The binder covers a largely polar surface of chorismate mutase, where helices carrying acidic side chains and arginines meet short loops. The binder is a nanobody, and residues are numbered sequentially along each chain, not by an antibody scheme.

Target sequence: MIAIRGAITVNVDSKEAILEGTELMLRTIIEENNLNDDEIISIVFSATKDLTQIYPAVAARNLGITCASLLCVQEMYVAESLAKCLRILMHVEKNLLQKDIKHVYLRDAKILRPDLTKKG

Starting nanobody: QVQLVESGGGSVQAGGSLRLSCVASGDTYLIRISGWFRQAPGKEREGVAALDTRDGSTYYADSVKGRFTVSLDNAKNTVYLQMNSLKPEDTALYYCAAVGIGFSNTLDPEKYQYWGQGTQVTVSA

Predicted starting complex, target first:
Amino acid sequence: MIAIRGAITVNVDSKEAILEGTELMLRTIIEENNLNDDEIISIVFSATKDLTQIYPAVAARNLGITCASLLCVQEMYVAESLAKCLRILMHVEKNLLQKDIKHVYLRDAKILRPDLTKKG
Amino acid sequence: QVQLVESGGGSVQAGGSLRLSCVASGDTYLIRISGWFRQAPGKEREGVAALDTRDGSTYYADSVKGRFTVSLDNAKNTVYLQMNSLKPEDTALYYCAAVGIGFSNTLDPEKYQYWGQGTQVTVSA
């Protein structure tokens, strides 16, 4: 079992922005790691408290993710932390090495993992 | 927010051919796998053919292998099902379907998110 992280920011608290951002983040993880639906065991979504208009897990359903267990949580508040941020923790059952996993940090969320290879 | 519209159904004698079309519109970036399904009266919906748009892989039910070919025209957002050597057993309502993620049993209708309304194919003896 392996774990994949993702994060993205959106520019406005709206259903459309939350869905678009979450769909982009999920699609990127799936494509870069060559994942199928039955390989995804669980996805925990977090949203900062300034994102309120829809559950990010709806984006998983729009992509047709049906096997994974989904949970949405509010991101723990930390003063001066990144605003309008969506994150995921995904557990995957696939014959991959943890070192070969591609974590995904998009838009302003790139600042969360400055130690990843190829700073963007 | 993907709409799928089938066309090309009709009546044909056994041994004949038909080509079905499925035009996708809306948020077509949500489509990874496109599939064709069919349902005859009194039977459950069954997978016929599918195409993975990422790598071009195709999948066929054993009952149609060698006779049916699925293909994609990306420029038109259209998936085709070429049906050759038709048999009366192929008579059914044919549906186009799509989903945004790959999965191991590509002919499982329960995995598909978006569905068309269907087009009738009737093959007479």
């Amino acid at each position: 079992m392996i774990a994949i992280r993702g994060a993205i920011t959106v520019n406005v608290d709206s259903k459309e922005a939350i869905l678009e951002g979450t769909e982009l983040m999920l699609r990127t993880i799936i494509e870069e790691n060559n994942l199928n639906d039955d390989e995804i065991i669980s996805i925990v979504f977090s949203a900062t408290k300034d994102l309120t208009q829809i559950y990010p897990a709806v984006a998983a359903r729009n992509l047709g993710i049906t096997c994974a267990s989904l949970l949405c949580v509010q991101e723990m508040y930390v003063a001066e932390s990144l605003a309008k941020c969506l994150r995921i923790l995904m557990h995957v059952e696939k014959n991959l090495l943890q070192k070969d996993i591609k974590h995904v940090y998009l838009r302003d969320a790139k600042i969360l993992r400055p130690d990843l290879t190829k700073k963007g | 927010q993907v709409q799928l519209v089938e066309s090309g159904g009709g009546s044909v004698q056994a041994g004949g051919s038909l080509r079905l079309s499925c035009v996708a519109s809306g948020d077509t970036y949500l489509i990874r796998i496109s599939g064709w399904f069919r349902q005859a009266p009194g039977k459950e919906r069954e997978g016929v053919a599918a195409l993975d748009t990422r790598d071009g892989s195709t999948y066929y039910a054993d009952s149609v292998k060698g006779r049916f070919t699925v293909s994609l025209d990306n420029a038109k957002n259209t998936v085709y099902l070429q049906m050759n050597s038709l048999k009366p057993e192929d008579t059914a309502l044919y549906y186009c379907a799509a989903v945004g993620i790959g999965f191991s049993n590509t002919l499982d209708p329960e995995k598909y998110q978006y569905w068309g309304q269907g087009t009738q194919v009737t093959v007479s003896a």

At the start, the binder's Tyr29 (CDR1) hydrogen-bonds to target Glu23 and rests against Arg27, while its Arg54 (CDR2) reaches target Glu31 and Asn34. In CDR3, Gly100 and Ile101 form backbone hydrogen bonds with target Leu63, as Gly102 does with target Asp37. The Ile101 side chain lies among target Ile30, Asn36, Asp37 and Gly64. Binder Lys111 engages target Asp37 and Thr66, and binder Tyr114 bonds to the backbone of target Asn62.

All structures here are predictions, and every outcome is computed from them rather than measured. Each trial mutates the running best, initially the starting nanobody, and is compared with it.

## Trial 1: Y29D and I101L

What follows from combining Y29D in CDR1 with I101L in CDR3?

The variant is a poorer predicted binder and is dropped. It has no reliable pose, so its contacts cannot be read. Aspartate might be repelled by target Glu23, or leucine might fit Ile101's site badly, but the pair does not separate these possibilities.

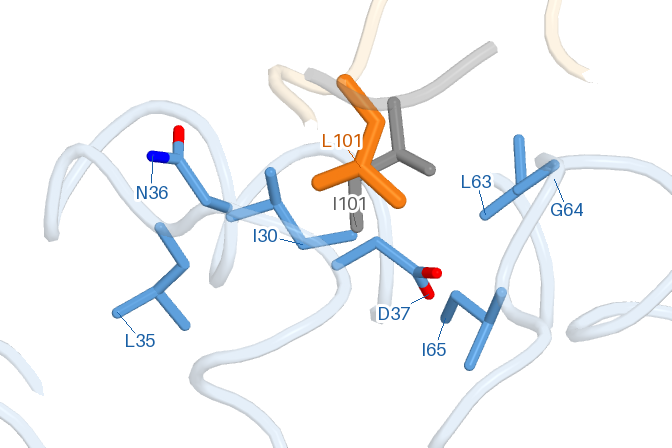
I101L near target Ile30, Asp37 and Leu63, with the old side chain gray, the new one orange and target residues blue. Dashes in these pictures mark polar contacts in a single prediction; the description keeps to bonds found in a majority of the models.

## Trial 2: T28V and G100W

How does the nanobody respond to T28V in CDR1 and G100W in CDR3?

The pair is predicted to improve binding and is carried forward. Gly100 offers only a backbone hydrogen bond, whereas Trp100 spreads across target Arg27, Ile30, Glu31 and Leu63. Binder Ile101 also settles against Leu63, though binder Arg54 loses its contacts. Position 28 makes no lasting contact before or after, so burial of nonpolar surface by tryptophan is a plausible explanation, untested on its own.

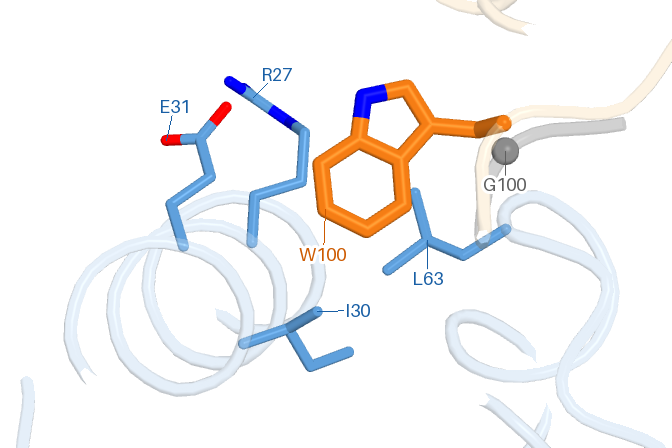
G100W with target Arg27, Ile30, Glu31 and Leu63.

## Trial 3: G102D and S104T

What do G102D and S104T, both in CDR3, do beside the target's aspartates?

Predicted binding is essentially unchanged, and neither is kept. Asp102 retains glycine's backbone bond to target Asp37. Thr104 hydrogen-bonds to target Asp38, which serine only grazes, and binder Lys111 gains a salt bridge there. The extra polar contacts bring no evident benefit.

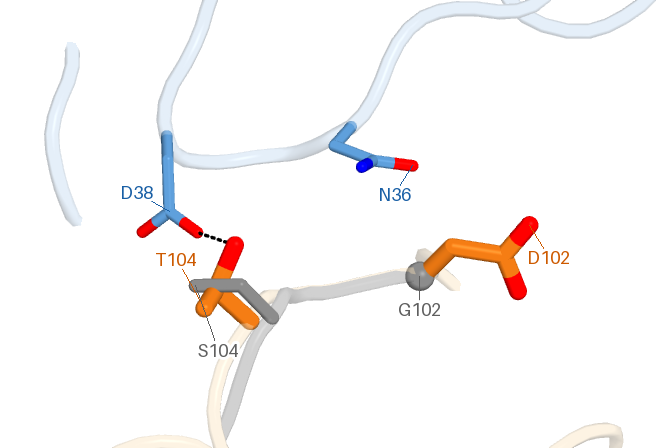
G102D and S104T with target Asn36 and Asp38.

## Trial 4: S104Y and Q113W

What if S104Y and Q113W add aromatic rings to CDR3?

The design underperforms in silico and is set aside. Tyr104 leans on target Asp38 and Trp113 on target Gly64, replacing marginal contacts. However, the pose shifts: binder Ile101 loses its backbone bond to target Leu63, and binder Tyr29 and Trp100 lose some packing. The rings may be accommodated at the expense of the existing fit.

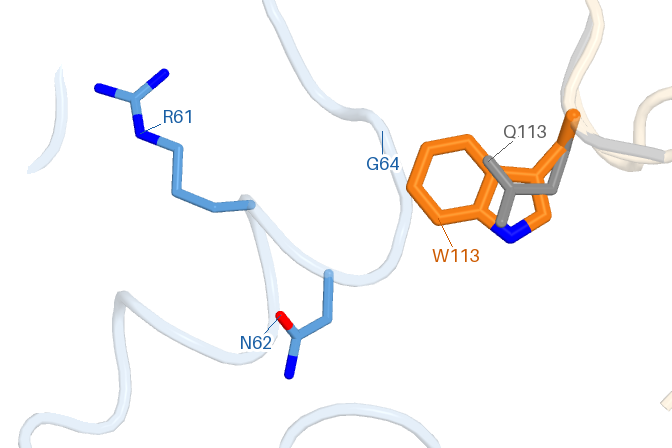
Q113W with target Arg61, Asn62 and Gly64, the old binder laid onto the new pose.

## Trial 5: G102R

What is the effect of G102R, which gives this CDR3 position a long, positive side chain?

It is a predicted gain and joins the running best. Arg102 keeps the backbone bond to target Asp37, adds hydrogen bonds to Asn34 and Asn36, and lies along Asn36. Its reach and hydrogen-bond donors appear to suit this asparagine-bearing loop.

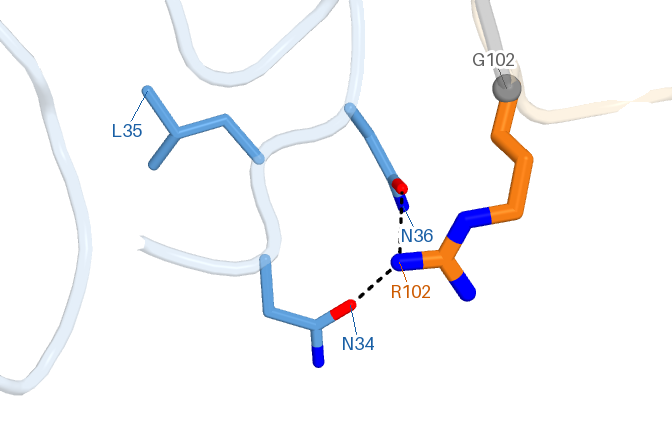
G102R with target Asn34, Leu35 and Asn36.

## Trial 6: Y114W

How does exchanging one aromatic for another, Y114W, play out at the end of CDR3?

It is predicted to destabilize the complex greatly, so tyrosine stays. Tyr114 hydrogen-bonds to the backbone of target Asn62, while tryptophan finds no steady partner. Binder Ile101 also loses its backbone bond to target Leu63, although Trp100 gains a bond there. The tyrosine hydroxyl probably helps hold CDR3 in position.

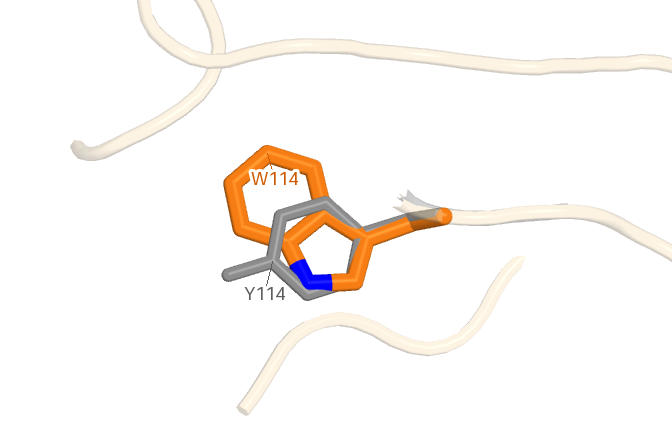
Y114W, the old binder laid onto the new pose, with no target residue near enough to draw.

## Trial 7: R102T

What happens when R102T puts a short polar residue in CDR3?

The result is a predicted loss, and Arg102 remains. Threonine preserves the backbone bond to target Asp37 but gives up Asn34 and Asn36. This supports the idea that the position rewards reach as well as polarity.

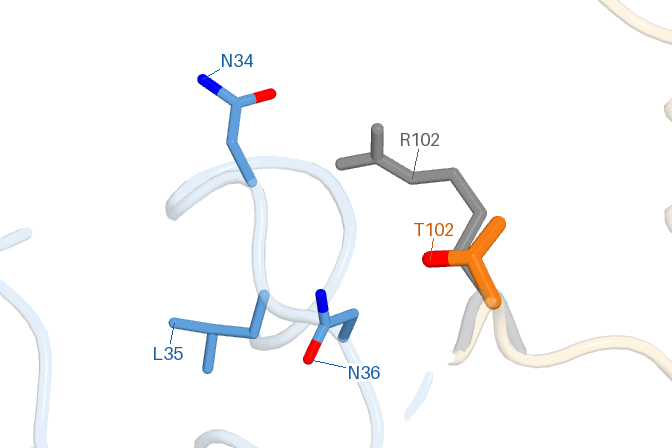
R102T with target Asn34, Leu35 and Asn36.

## Trial 8: L30T and S104Q

How do L30T in CDR1 and S104Q in CDR3 fare together?

They make a much poorer predicted binder and are discarded. Thr30 meets target Arg27, whereas Leu30 only brushes the target. Gln104 keeps serine's hydrogen bond to target Asp38 and adds packing. Meanwhile, binder Ile101 and Tyr114 lose their bonds to the target backbone, and binder Tyr29 leaves Arg27. Those losses may outweigh the local additions.

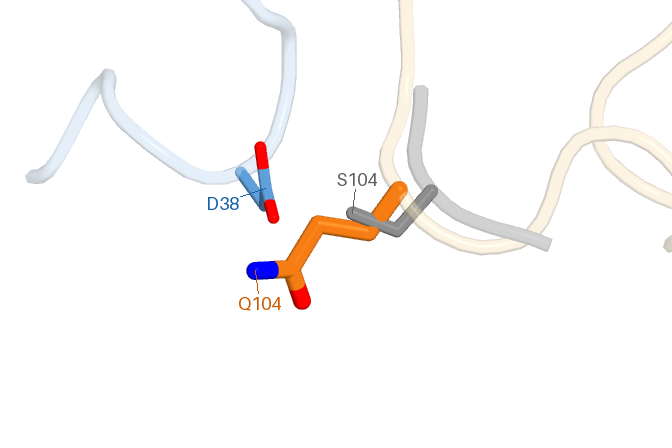
S104Q with target Asp38.

## Trial 9: F103R

What does F103R do by bringing another positive CDR3 residue near target Asp37?

It is predicted to impair binding and is not kept. Phe103 hardly meets the target, while Arg103 forms a salt bridge with Asp37 and bonds to the backbone of target Gly64. But binder Lys111 loses its own bridge to Asp37, suggesting that the two cations compete for one carboxylate.

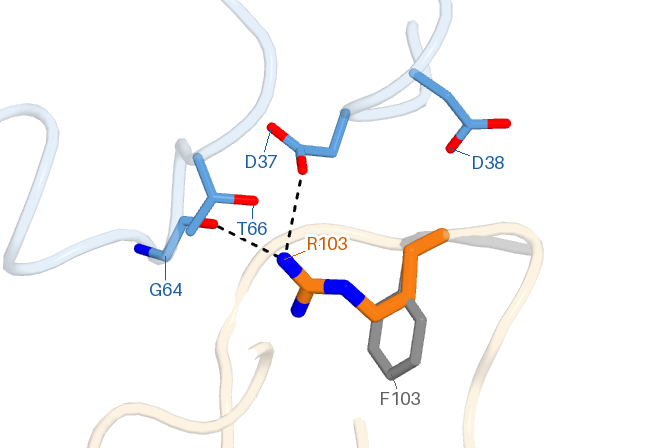
F103R with target Asp37, Asp38, Gly64 and Thr66.

## Trial 10: R54A

What comes of trimming a CDR2 side chain with R54A?

The mutation is about neutral in silico, and the running best stands. Neither arginine nor alanine holds a steady target contact in this background, which probably explains the indifference. Binder Arg102 stops packing against target Asn36, at no apparent cost.

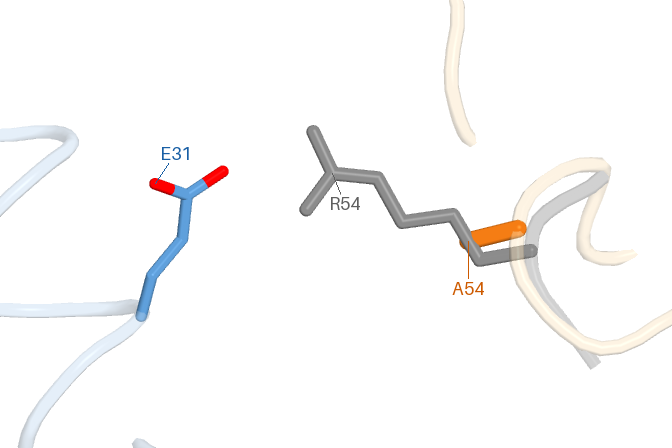
R54A with target Glu31.

## Trial 11: Y29M and I101F

How does the interface take Y29M in CDR1 alongside I101F in CDR3?

A large predicted loss rules the pair out. Beforehand, Tyr29 rests on target Arg27, and Ile101 on target Asn36, Asp37 and Gly64. Afterwards the binder cannot be placed with confidence. Phenylalanine may be too bulky for that site, though the methionine could also contribute.

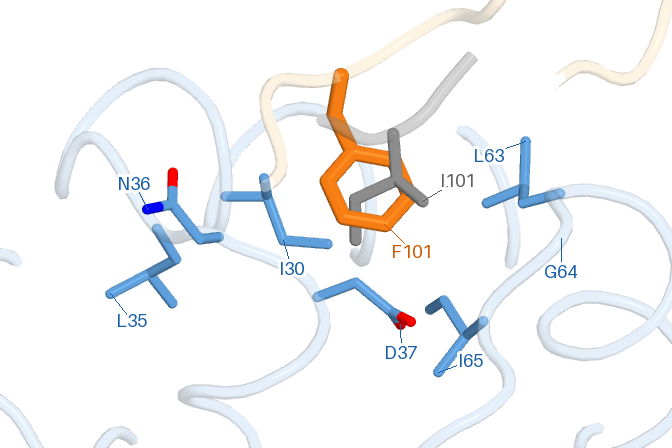
I101F with target Ile30, Asn36, Asp37, Leu63 and Gly64.

## Trial 12: Y29H and F103L

What do smaller side chains bring, with Y29H in CDR1 and F103L in CDR3?

This variant underperforms in silico and goes no further. His29 lacks tyrosine's contact with target Arg27, and Leu103 remains as peripheral as phenylalanine. Binder Gln113 gains a bond to the target backbone, but binder Ile101 and Tyr114 lose theirs, which may account for the decline.

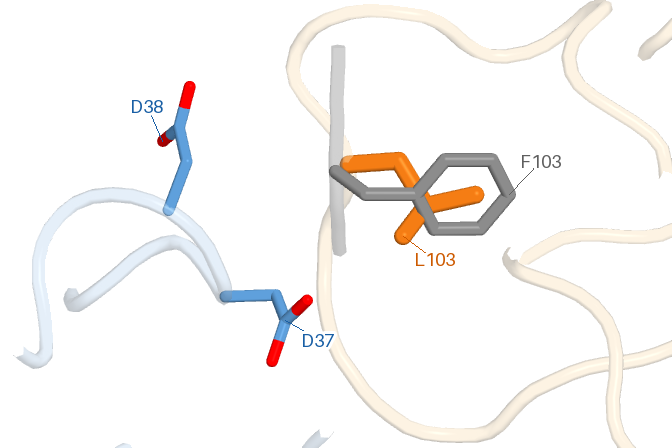
F103L with target Asp37 and Asp38.

## Trial 13: Q113L

What changes when Q113L makes a CDR3 side chain nonpolar?

The mutation is predicted to stabilize the complex and is carried forward. Glutamine only skims target Arg61 and Asn62, whereas leucine sits against Asn62. Binder Ile101 also gains contact with target Ile65, although binder Arg102 loses its packing on Asn36. Leucine seems to cover this helix end without the shift seen in the tryptophan-containing variant.

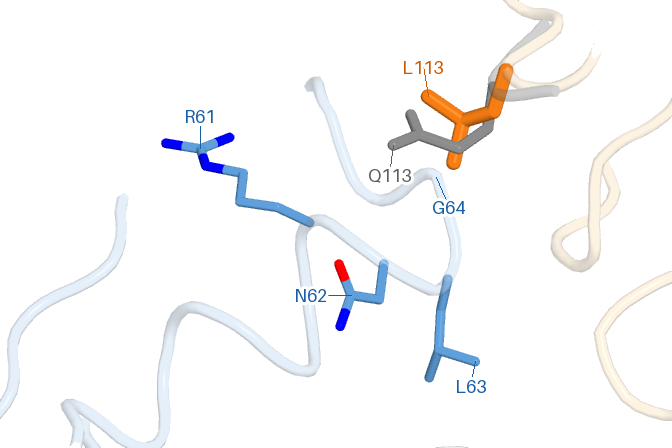
Q113L with target Arg61, Asn62, Leu63 and Gly64.

## Trial 14: Y29G and L30F

What if Y29G and L30F move CDR1's aromatic ring along by one position?

The pair is predicted to impair binding severely and is dropped. Gly29 loses tyrosine's contacts with target Glu23 and Arg27, and Phe30 takes over at Arg27. Binder Trp100 comes away from target Ile30 and Glu31, and binder Ile101 loses its backbone bond. The CDR1 changes thus appear to unsettle CDR3.

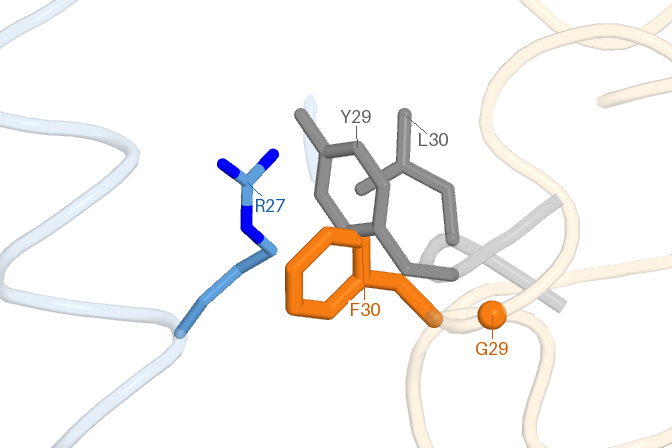
Y29G and L30F with target Arg27, the old binder laid onto the new pose.

## Trial 15: W100Y and I101Y

How do adjacent tyrosines, from W100Y and I101Y, behave in CDR3?

They give a far poorer predicted binder and are not retained. Trp100 and Ile101 together span the target helix around Ile30 and the neighbouring loops, while the double tyrosine yields no trustworthy pose. Lost coverage at 100 and crowding at 101 are both possible.

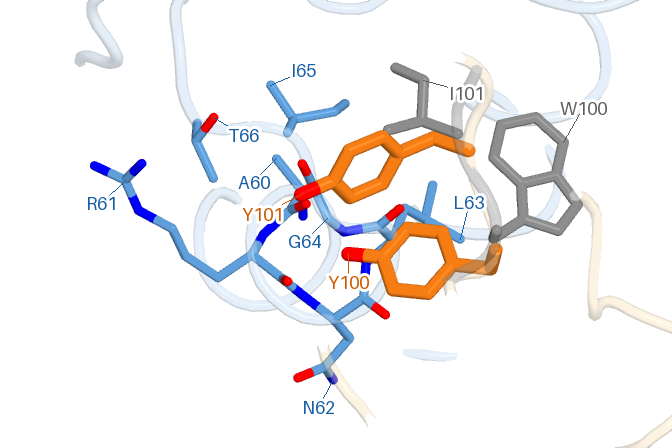
W100Y and I101Y with target Ala60 through Thr66, the variant laid onto the earlier design's pose.

## Trial 16: V99G and L113I

What results from V99G and L113I, at opposite ends of CDR3?

The design underperforms markedly in silico, leaving the running best unchanged. Gly99 loses valine's light touch on target Leu63 and Gly64, and residue 113 moves from target Asn62 to Leu63. Despite new contacts elsewhere, binder Trp100 parts from target Ile30 and Glu31. Glycine's flexibility or isoleucine's branching could alter how the loop sits.

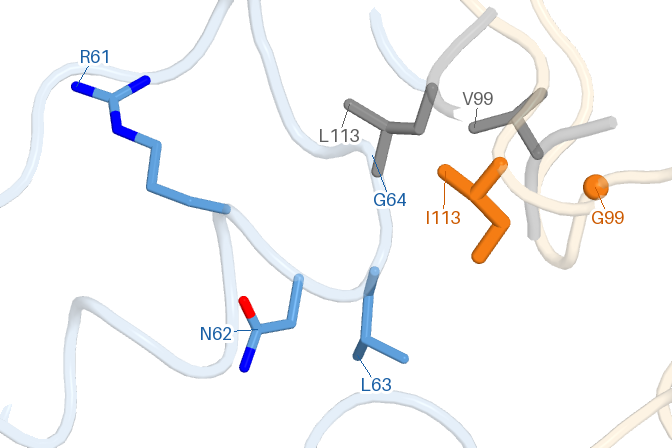
V99G and L113I with target Arg61, Asn62, Leu63 and Gly64.

## Trial 17: K111W

What follows when K111W trades a CDR3 charge for a large ring?

The predicted loss is large, and lysine stays. Lys111 forms a salt bridge with target Asp37 and a hydrogen bond to Thr66, but with tryptophan no dependable pose emerges. The missing charge, the added bulk or both are likely responsible.

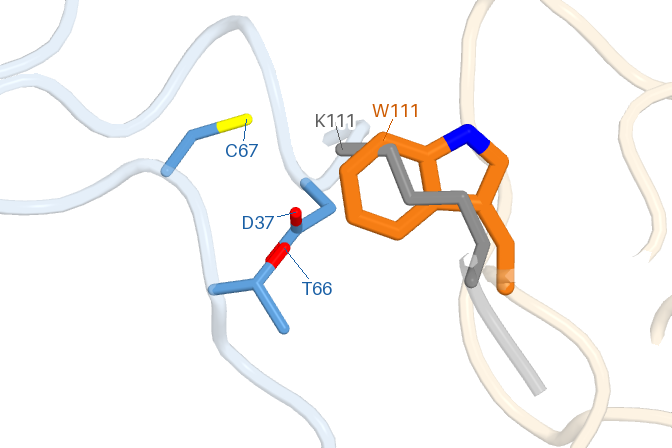
K111W with target Asp37, Thr66 and Cys67.

## Trial 18: Y29R and S104Q

How does Y29R in CDR1 combine with S104Q in CDR3?

The pair outperforms the running best in silico and is kept. Arg29 gives up tyrosine's bond to target Glu23 and its packing on Arg27, and sits near Arg27's like charge. Gln104 replaces serine's hydrogen bonds to target Asp38 with glancing contact, and binder Asp27 approaches the similarly negative target Glu23. These contacts do not explain the gain.

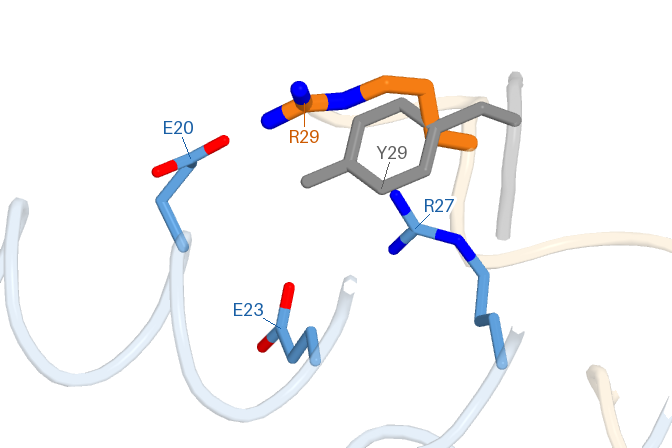
Y29R with target Glu20, Glu23 and Arg27.

## The resulting design

The overall best carries T28V, Y29R, G100W, G102R, S104Q and Q113L. It is a far better predicted binder than the start, and its interface is modelled with confidence.

Final sequence: QVQLVESGGGSVQAGGSLRLSCVASGDVRLIRISGWFRQAPGKEREGVAALDTRDGSTYYADSVKGRFTVSLDNAKNTVYLQMNSLKPEDTALYYCAAVWIRFQNTLDPEKYLYWGQGTQVTVSA

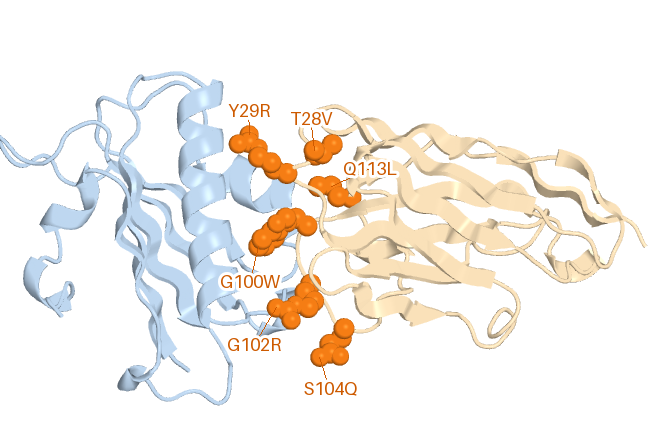
The whole final complex, with the target pale blue, the binder pale orange and side chains that differ from the start as orange spheres.

## What this target wants

The predictions favor an interface carried by CDR3. Tryptophan at 100 covers target Arg27, Ile30, Glu31 and Leu63, and isoleucine at 101 fits beside it while bonding to Leu63's backbone. Every variant replacing Ile101 lacks a reliable pose, although each carries a second mutation. Lysine at 111 pairs with target Asp37, while leucine at 113 and tyrosine at 114 engage target Asn62. Arginine is preferred at 102, even though its side-chain bonds to the target asparagines do not persist in the final model.

Other positions teach less. Arg29 and Gln104 are favored as a pair for unclear reasons, and binder Arg54 is dispensable when tested, though it forms a salt bridge with target Glu31 in the final design.

The predictions argue against tryptophan at 111 or 114, a rival cation at 103, and changes that lift Trp100 off the target helix or break the bonds from Ile101 and Tyr114 to the target backbone. They favor new contacts that leave this CDR3 arrangement intact.